Building a minibinder for a Dabb family protein

A valine on one of the target's helices offers a small greasy knob, with isoleucines nearby and a stretch of strand alongside. The target is a Dabb family protein from Cytophagales, possibly just one domain of it, and the binder is a helical miniprotein of 67 residues. Every structure and outcome here is a model's prediction, with no experiment behind it.

Target: MKKNLTLWVVLILTAGFANAQSTTPTRLLRHIVLLTFKEGAPASGIKEVDDSFRNLSVKLKQVKAYETGTVLAEGQSKTITHVYTLGFTSEQDLAGYGASPEHQQHIKIGVSIIERGQAIDYWTTTDPAPSKH

Starting binder: GLFEELEKEIKKYFSNFSYYLEDLLKKYGIKNPKEKGKKFLEKIKKNSNKSKEEIKKIIKEELFTIL

Folding the sequences together gives this model.
Amino acid sequence: MKKNLTLWVVLILTAGFANAQSTTPTRLLRHIVLLTFKEGAPASGIKEVDDSFRNLSVKLKQVKAYETGTVLAEGQSKTITHVYTLGFTSEQDLAGYGASPEHQQHIKIGVSIIERGQAIDYWTTTDPAPSKH
Amino acid sequence: GLFEELEKEIKKYFSNFSYYLEDLLKKYGIKNPKEKGKKFLEKIKKNSNKSKEEIKKIIKEELFTIL
Repeated sequence: MKKNLTLWVVLILTAGFANAQSTTPTRLLRHIVLLTFKEGAPASGIKEVDDSFRNLSVKLKQVKAYETGTVLAEGQSKTITHVYTLGFTSEQDLAGYGASPEHQQHIKIGVSIIERGQAIDYWTTTDPAPSKH
Repeated sequence: GLFEELEKEIKKYFSNFSYYLEDLLKKYGIKNPKEKGKKFLEKIKKNSNKSKEEIKKIIKEELFTIL
């Protein structure tokens, strides 16, 4: 009885989260950060930067979307570049993120191991898929 | 103007002043009021007796506020 009730609750929660995540008609203001770490930057330091961005995405309600990844290696580069993609619903919320005390503490993490940084901001467009008929 | 002075001061410490650093400074100027830029310039000049690496860290920390 207890075991069956637990399974039922878990299925409802996962289905609910999946449905909510699949509904994305809203324009987002993307804030994309590319950080290139110095050659030989320690993995623990890079992880600390990654964890700091994730912490911001959890703590700041303004952040409506978050994903991160490693840029695919090309050519002879010996440096690692990570991409941090944030989503906001307004320019005011992006400005609030940048001015927040949490962000001010965040930007000090990893400064010594980051060679360069870039930010790209753009509004997503809503292009309906072409009709197949 | 102010951001030309900032660029000149920053170039003293970055021998390979890269496109990414120039772009970051331009975006910093768009997103921040002039008074913040004046304080940034003053901070670089005030710390001119510190090591090159310490000054580079100060500059990066300020520019990284837009990331």

That valine is the target's Val111. The binder's fourth helix lies against it, while the second helix meets the target's strand from Arg116 to Asp121. Each mutant is compared with the baseline, the best design up to that point.

Q: The binder's Lys57 only grazes the target's Val111. What is the expected binding outcome of K57I?

A: Probably greatly diminished binding. The model no longer places the binder with confidence. Isoleucine looks like a natural partner for valine, but there are no reliable contacts to explain the result.

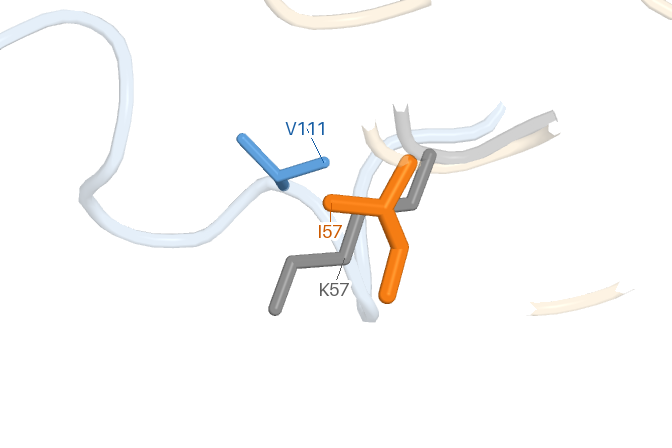
K57I beside the target's Val111, with the old side chain gray, the new one orange and target residues blue. Each close-up shows one of several predicted models, with close polar atoms joined by dashes; the discussion ignores those that don't recur across predictions.

Q: Thinking about G29V+K57I, where the binder's Gly29, in the second helix, has no steady target contact and Lys57 skims Val111. Worth it?

A: Probably, yes. A gain in binding is predicted, and this becomes the baseline. Ile57 packs against Val111, and the binder's Lys60 gains a hydrogen bond to that valine's backbone. Val29 makes no lasting contact, yet it is the only difference from the previous mutant. Replacing a flexible glycine may shape the binder so that Ile57 can settle.

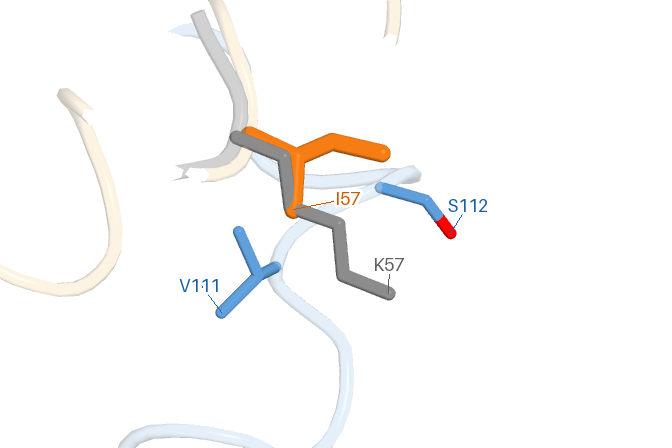
The K57I replacement near the target's Val111 and Ser112.

Q: The binder's last residue, Leu67, packs against the target's Val33, Gly117, Gln118 and Ala119, and its backbone hydrogen-bonds to His31 and Tyr97. What would you expect from L67K?

A: Expect much weaker binding, likely. No trustworthy bound arrangement emerges. Leucine seems to plug a largely nonpolar pocket, where burying lysine's charge would be costly.

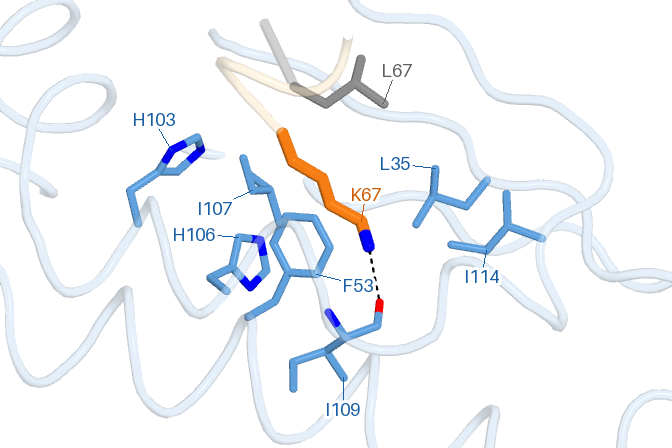
L67K among target residues including Leu35, Phe53, His103, Ile107 and Ile114.

Q: The binder's Lys27, in the second helix, hydrogen-bonds to the backbone of the target's Ala119. What is the expected outcome of K27I?

A: Probably unchanged binding, so the baseline stays. Ile27 cannot make that bond and only brushes Ala119. The binder's Tyr19 gains packing and a backbone hydrogen bond with Arg116, while Tyr20 leaves Arg116 and Gln118 for Glu115. Either these shifts compensate or the lysine's bond is worth little.

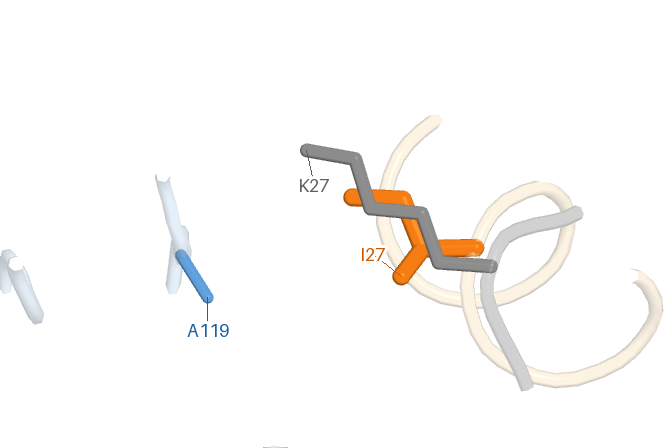
K27I next to the target's Ala119.

Q: Thinking about I57M+E61D, at two fourth-helix positions that both rest on the target's Val111. Worth it?

A: Probably not; binding is predicted to fall. Met57 reaches Val111 and Ser112, but the shorter Asp61 makes only glancing contact with Ile107, Lys108 and Val111. The backbone of the binder's Leu67 also trades Tyr97 for His103. Looser packing around the valine is a plausible cause, though neither replacement can be singled out.

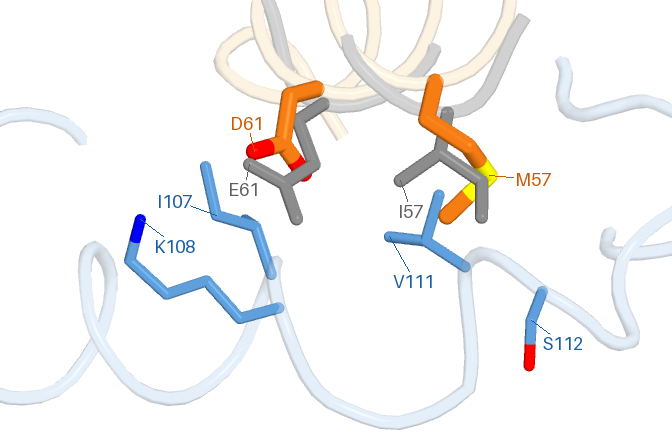
I57M+E61D with the target's Ile107, Lys108, Val111 and Ser112.

Q: The binder's Lys27 bonds to the Ala119 backbone, and Ile57 packs on Val111. What would you expect if K27R+I57K were applied?

A: Expect weaker binding, likely. Arg27 keeps the hydrogen bond and Leu67 adds one to the target's His103, but Lys57 hardly reaches Val111. The lost nonpolar packing may be responsible, although the arginine could contribute too.

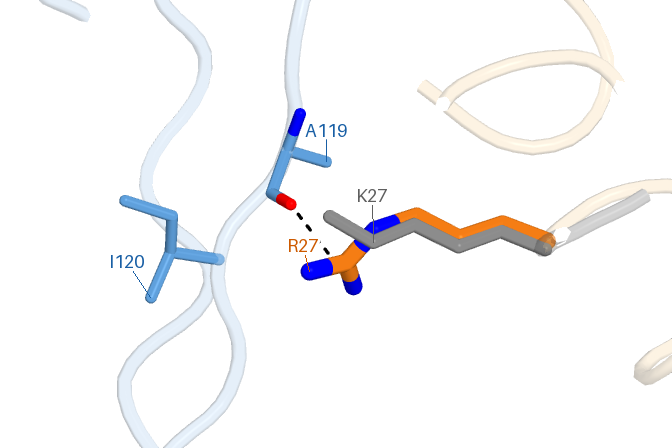
The K27R replacement beside the target's Ala119 and Ile120.

Q: The binder's Phe64, in the fourth helix, lies across the target's Val111 and Ile114. What is the expected outcome of F64I?

A: Probably sharply diminished binding. Ile64 touches Ile107 and Val111 but misses Ile114, and the binder's Lys60 loses both its packing and its hydrogen bond at Val111. A compact, branched side chain apparently cannot cover the same ground as the flat ring.

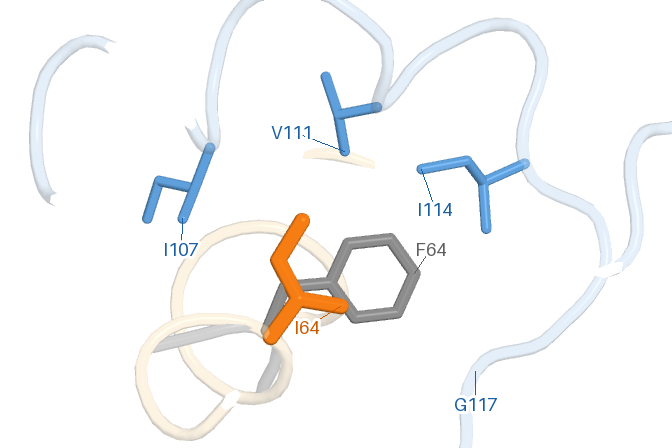
F64I with the target's Ile107, Val111, Ile114 and Gly117.

Q: Thinking about F64H, a different ring for the binder position that spans Val111 and Ile114. Worth it?

A: Probably not; a drop in binding is predicted. His64 holds Ile114 but lets go of Val111, and the binder's Tyr20 comes off Gln118. Histidine is flat but smaller and more polar, which likely suits this greasy patch poorly.

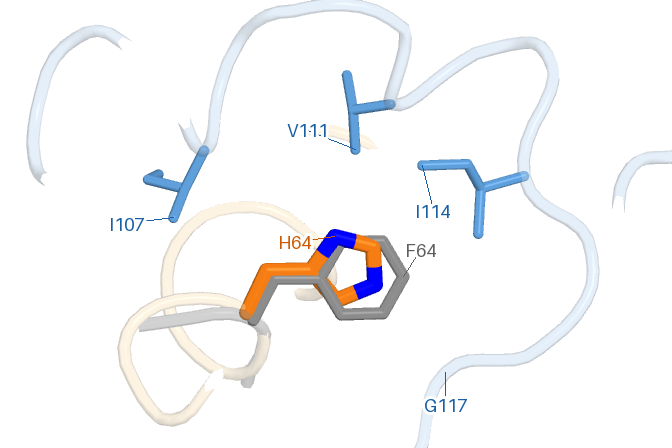
F64H near the target's Ile107, Val111, Ile114 and Gly117.

Q: The binder's Ser18, in the second helix, has no regular contact with the target. What would you expect from S18Y?

A: Expect stronger binding, probably, and this mutant is the new baseline. Tyr18 stays clear of the target, but its neighbor Tyr19 gains a backbone hydrogen bond with Arg116, and Tyr20 picks up Glu115 while losing Gln118. The bulkier residue may adjust how the helix sits. Similar shifts came with K27I and brought no gain, so they are an incomplete explanation.

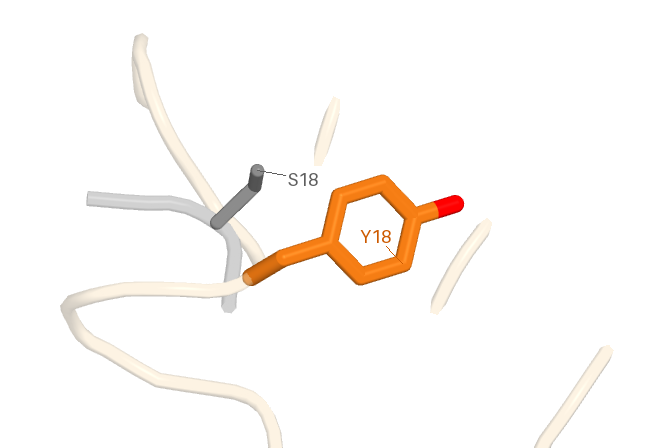
S18Y, with no target residue close enough to draw.

Q: Phe64 bridges the target's Val111 and Ile114. What is the expected outcome of F64M in the binder?

A: Probably far weaker binding. Met64 packs only on Ile114. Methionine is nonpolar, so greasiness alone seems insufficient. Isoleucine, histidine and methionine each miss one of the two residues that phenylalanine covers together.

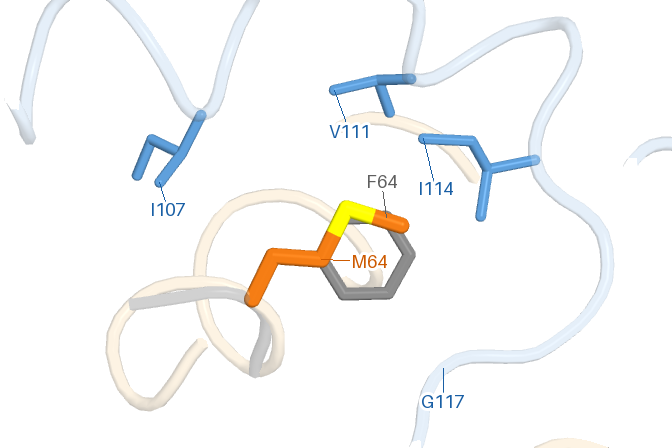
F64M alongside the target's Ile107, Val111, Ile114 and Gly117.

Q: Thinking about L21T, at a second-helix position that has no settled contact with the target. Worth it?

A: Probably, yes. Binding is predicted to improve, and the replacement is carried forward. Thr21 also stays out of the interface, while the binder's Tyr19 gains a hydrogen bond to the target's Glu115. The smaller side chain may let the helix repack and bring that tyrosine into reach.

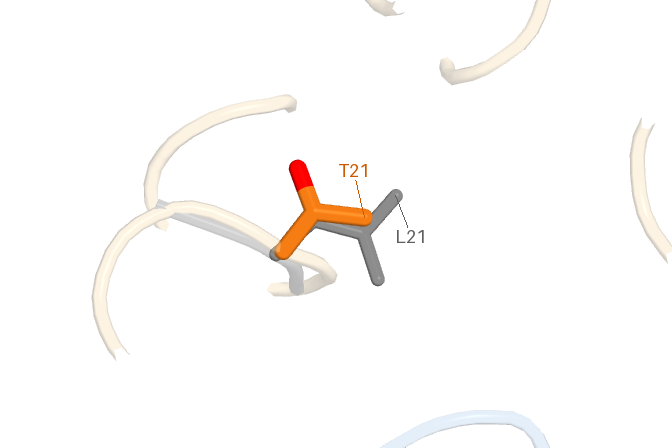
L21T, with no target residue within drawing range.

Q: The binder's Lys11 sits in the first helix, away from the target. What would you expect if K11E were applied?

A: Expect weaker binding, likely. Glu11 is also out of touch with the target, and the contacts offer no explanation. Reversing the charge might upset interactions within the binder.

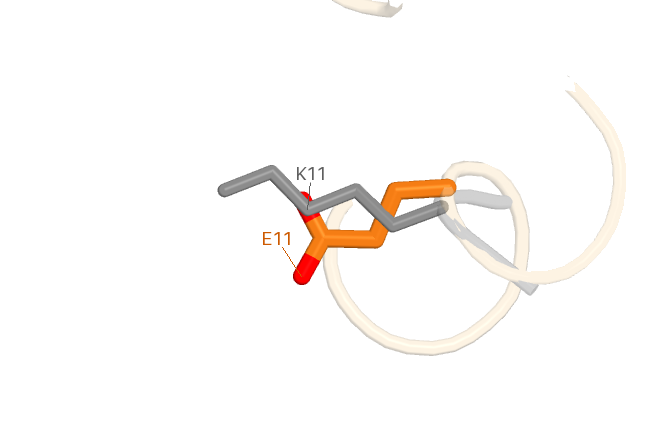
K11E, with no target residue nearby to show.

Q: The binder's Glu61 packs on Val111, and Phe64 on both Val111 and Ile114. What is the expected outcome of E61F+F64H?

A: Probably severely diminished binding, with no convincing placement on the target. F64H was already unfavorable by itself on an earlier baseline. A phenylalanine one turn away does not rescue it and may add crowding.

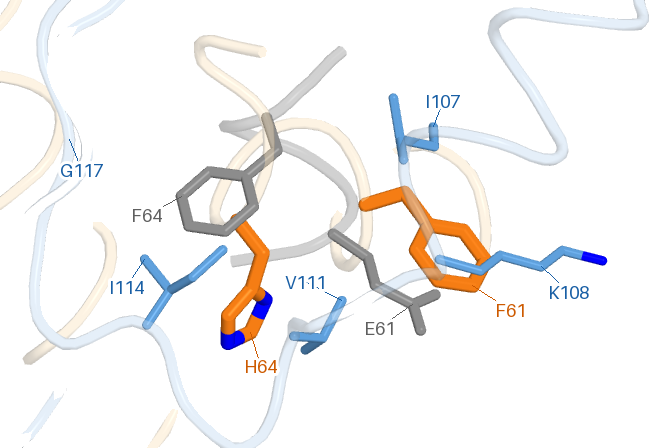
E61F+F64H with the target's Ile107, Lys108, Val111, Ile114 and Gly117.

Q: Thinking about K46R, in the binder's third helix, where the lysine makes no steady target contact. Worth it?

A: Not for binding; no real change is expected, and the baseline stands. Arg46 remains outside the interface, though Lys27 adds some packing on the target's Ala119. Keeping a long, positive side chain here likely disturbs little.

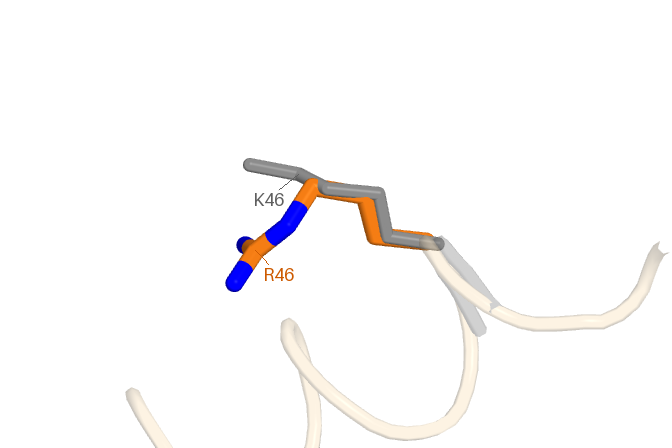
K46R, with no target residue near enough to appear.

Q: The binder's Asp23, in the second helix, lightly touches the target's Gln118. What would you expect from D23S?

A: Expect weaker binding, likely. Ser23 loses that touch, while Lys27 gains packing on Ala119. So faint a contact hardly accounts for the loss. Aspartate's negative charge may help near the target's Arg116, or steady the binder's own helix.

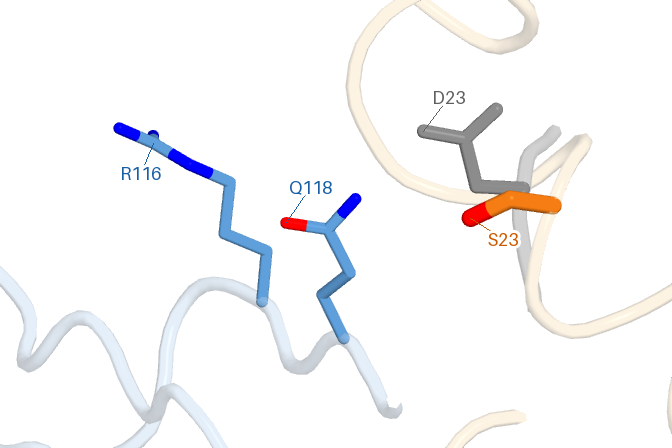
D23S near the target's Arg116 and Gln118.

Q: The binder's Leu6, in the first helix, has no lasting contact with the target. What is the expected outcome of L6I?

A: Probably unchanged binding, and the replacement is not kept. Ile6 does not engage the target either, and the binder presumably accommodates a nonpolar residue of the same size.

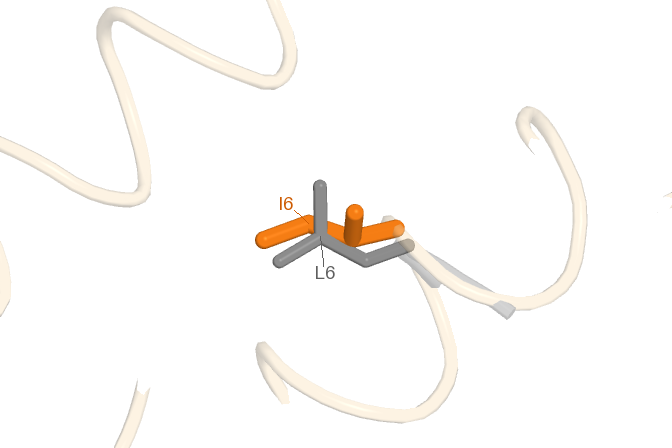
L6I, with no target residue close enough to show.

The best design overall carries S18Y+L21T+G29V+K57I. It is predicted to bind far better than the starting binder, with a confidently modelled interface.

Final binder: GLFEELEKEIKKYFSNFYYYTEDLLKKYVIKNPKEKGKKFLEKIKKNSNKSKEEIKIIIKEELFTIL

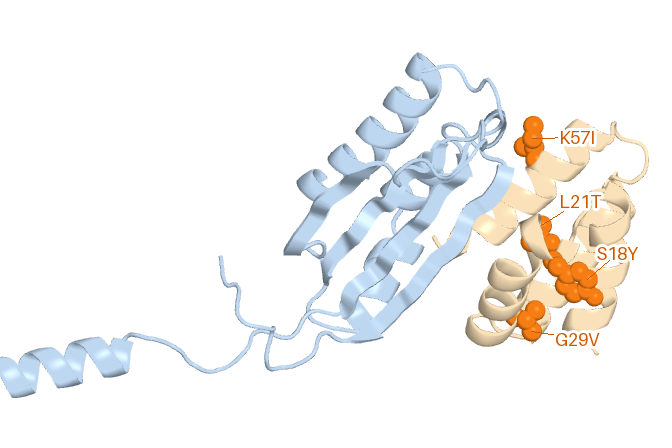
The final complex, with the target pale blue, the binder pale orange and side chains that differ from the start as orange spheres.

For this target, the predictions favor nonpolar packing around Val111 and a filled pocket beside Val33. The binder's Phe64 supplies a broad aromatic ring across Val111 and Ile114, and Leu67 fills the pocket while its backbone bonds to His31 and Tyr97. Ile57, Lys60 and Glu61 also pack on Val111, with Lys60 bonding to the backbone of Val111 and Ile114, and Thr65 rests on Ile107. Isoleucine at 57 is favored only in the company of Val29.

Along the target's strand, the models favor a mix of packing and polar partners. The binder's Tyr19 and Tyr20 work against Glu115 and Arg116, and Leu24 covers Gly117 and Gln118. Lys27 bonds to the Ala119 backbone, though isoleucine does about as well there. Salt bridges join the binder's Lys31 to the target's Asp121 and the binder's Glu53 to the target's Lys38, although neither was probed by replacement.

The predictions argue against lysine at 67, against smaller or more polar substitutes for Phe64, and against the K11E and D23S replacements. They also reward attention to the binder beyond the contact surface, since Tyr18, Thr21 and Val29 all appear to help without steadily touching the target.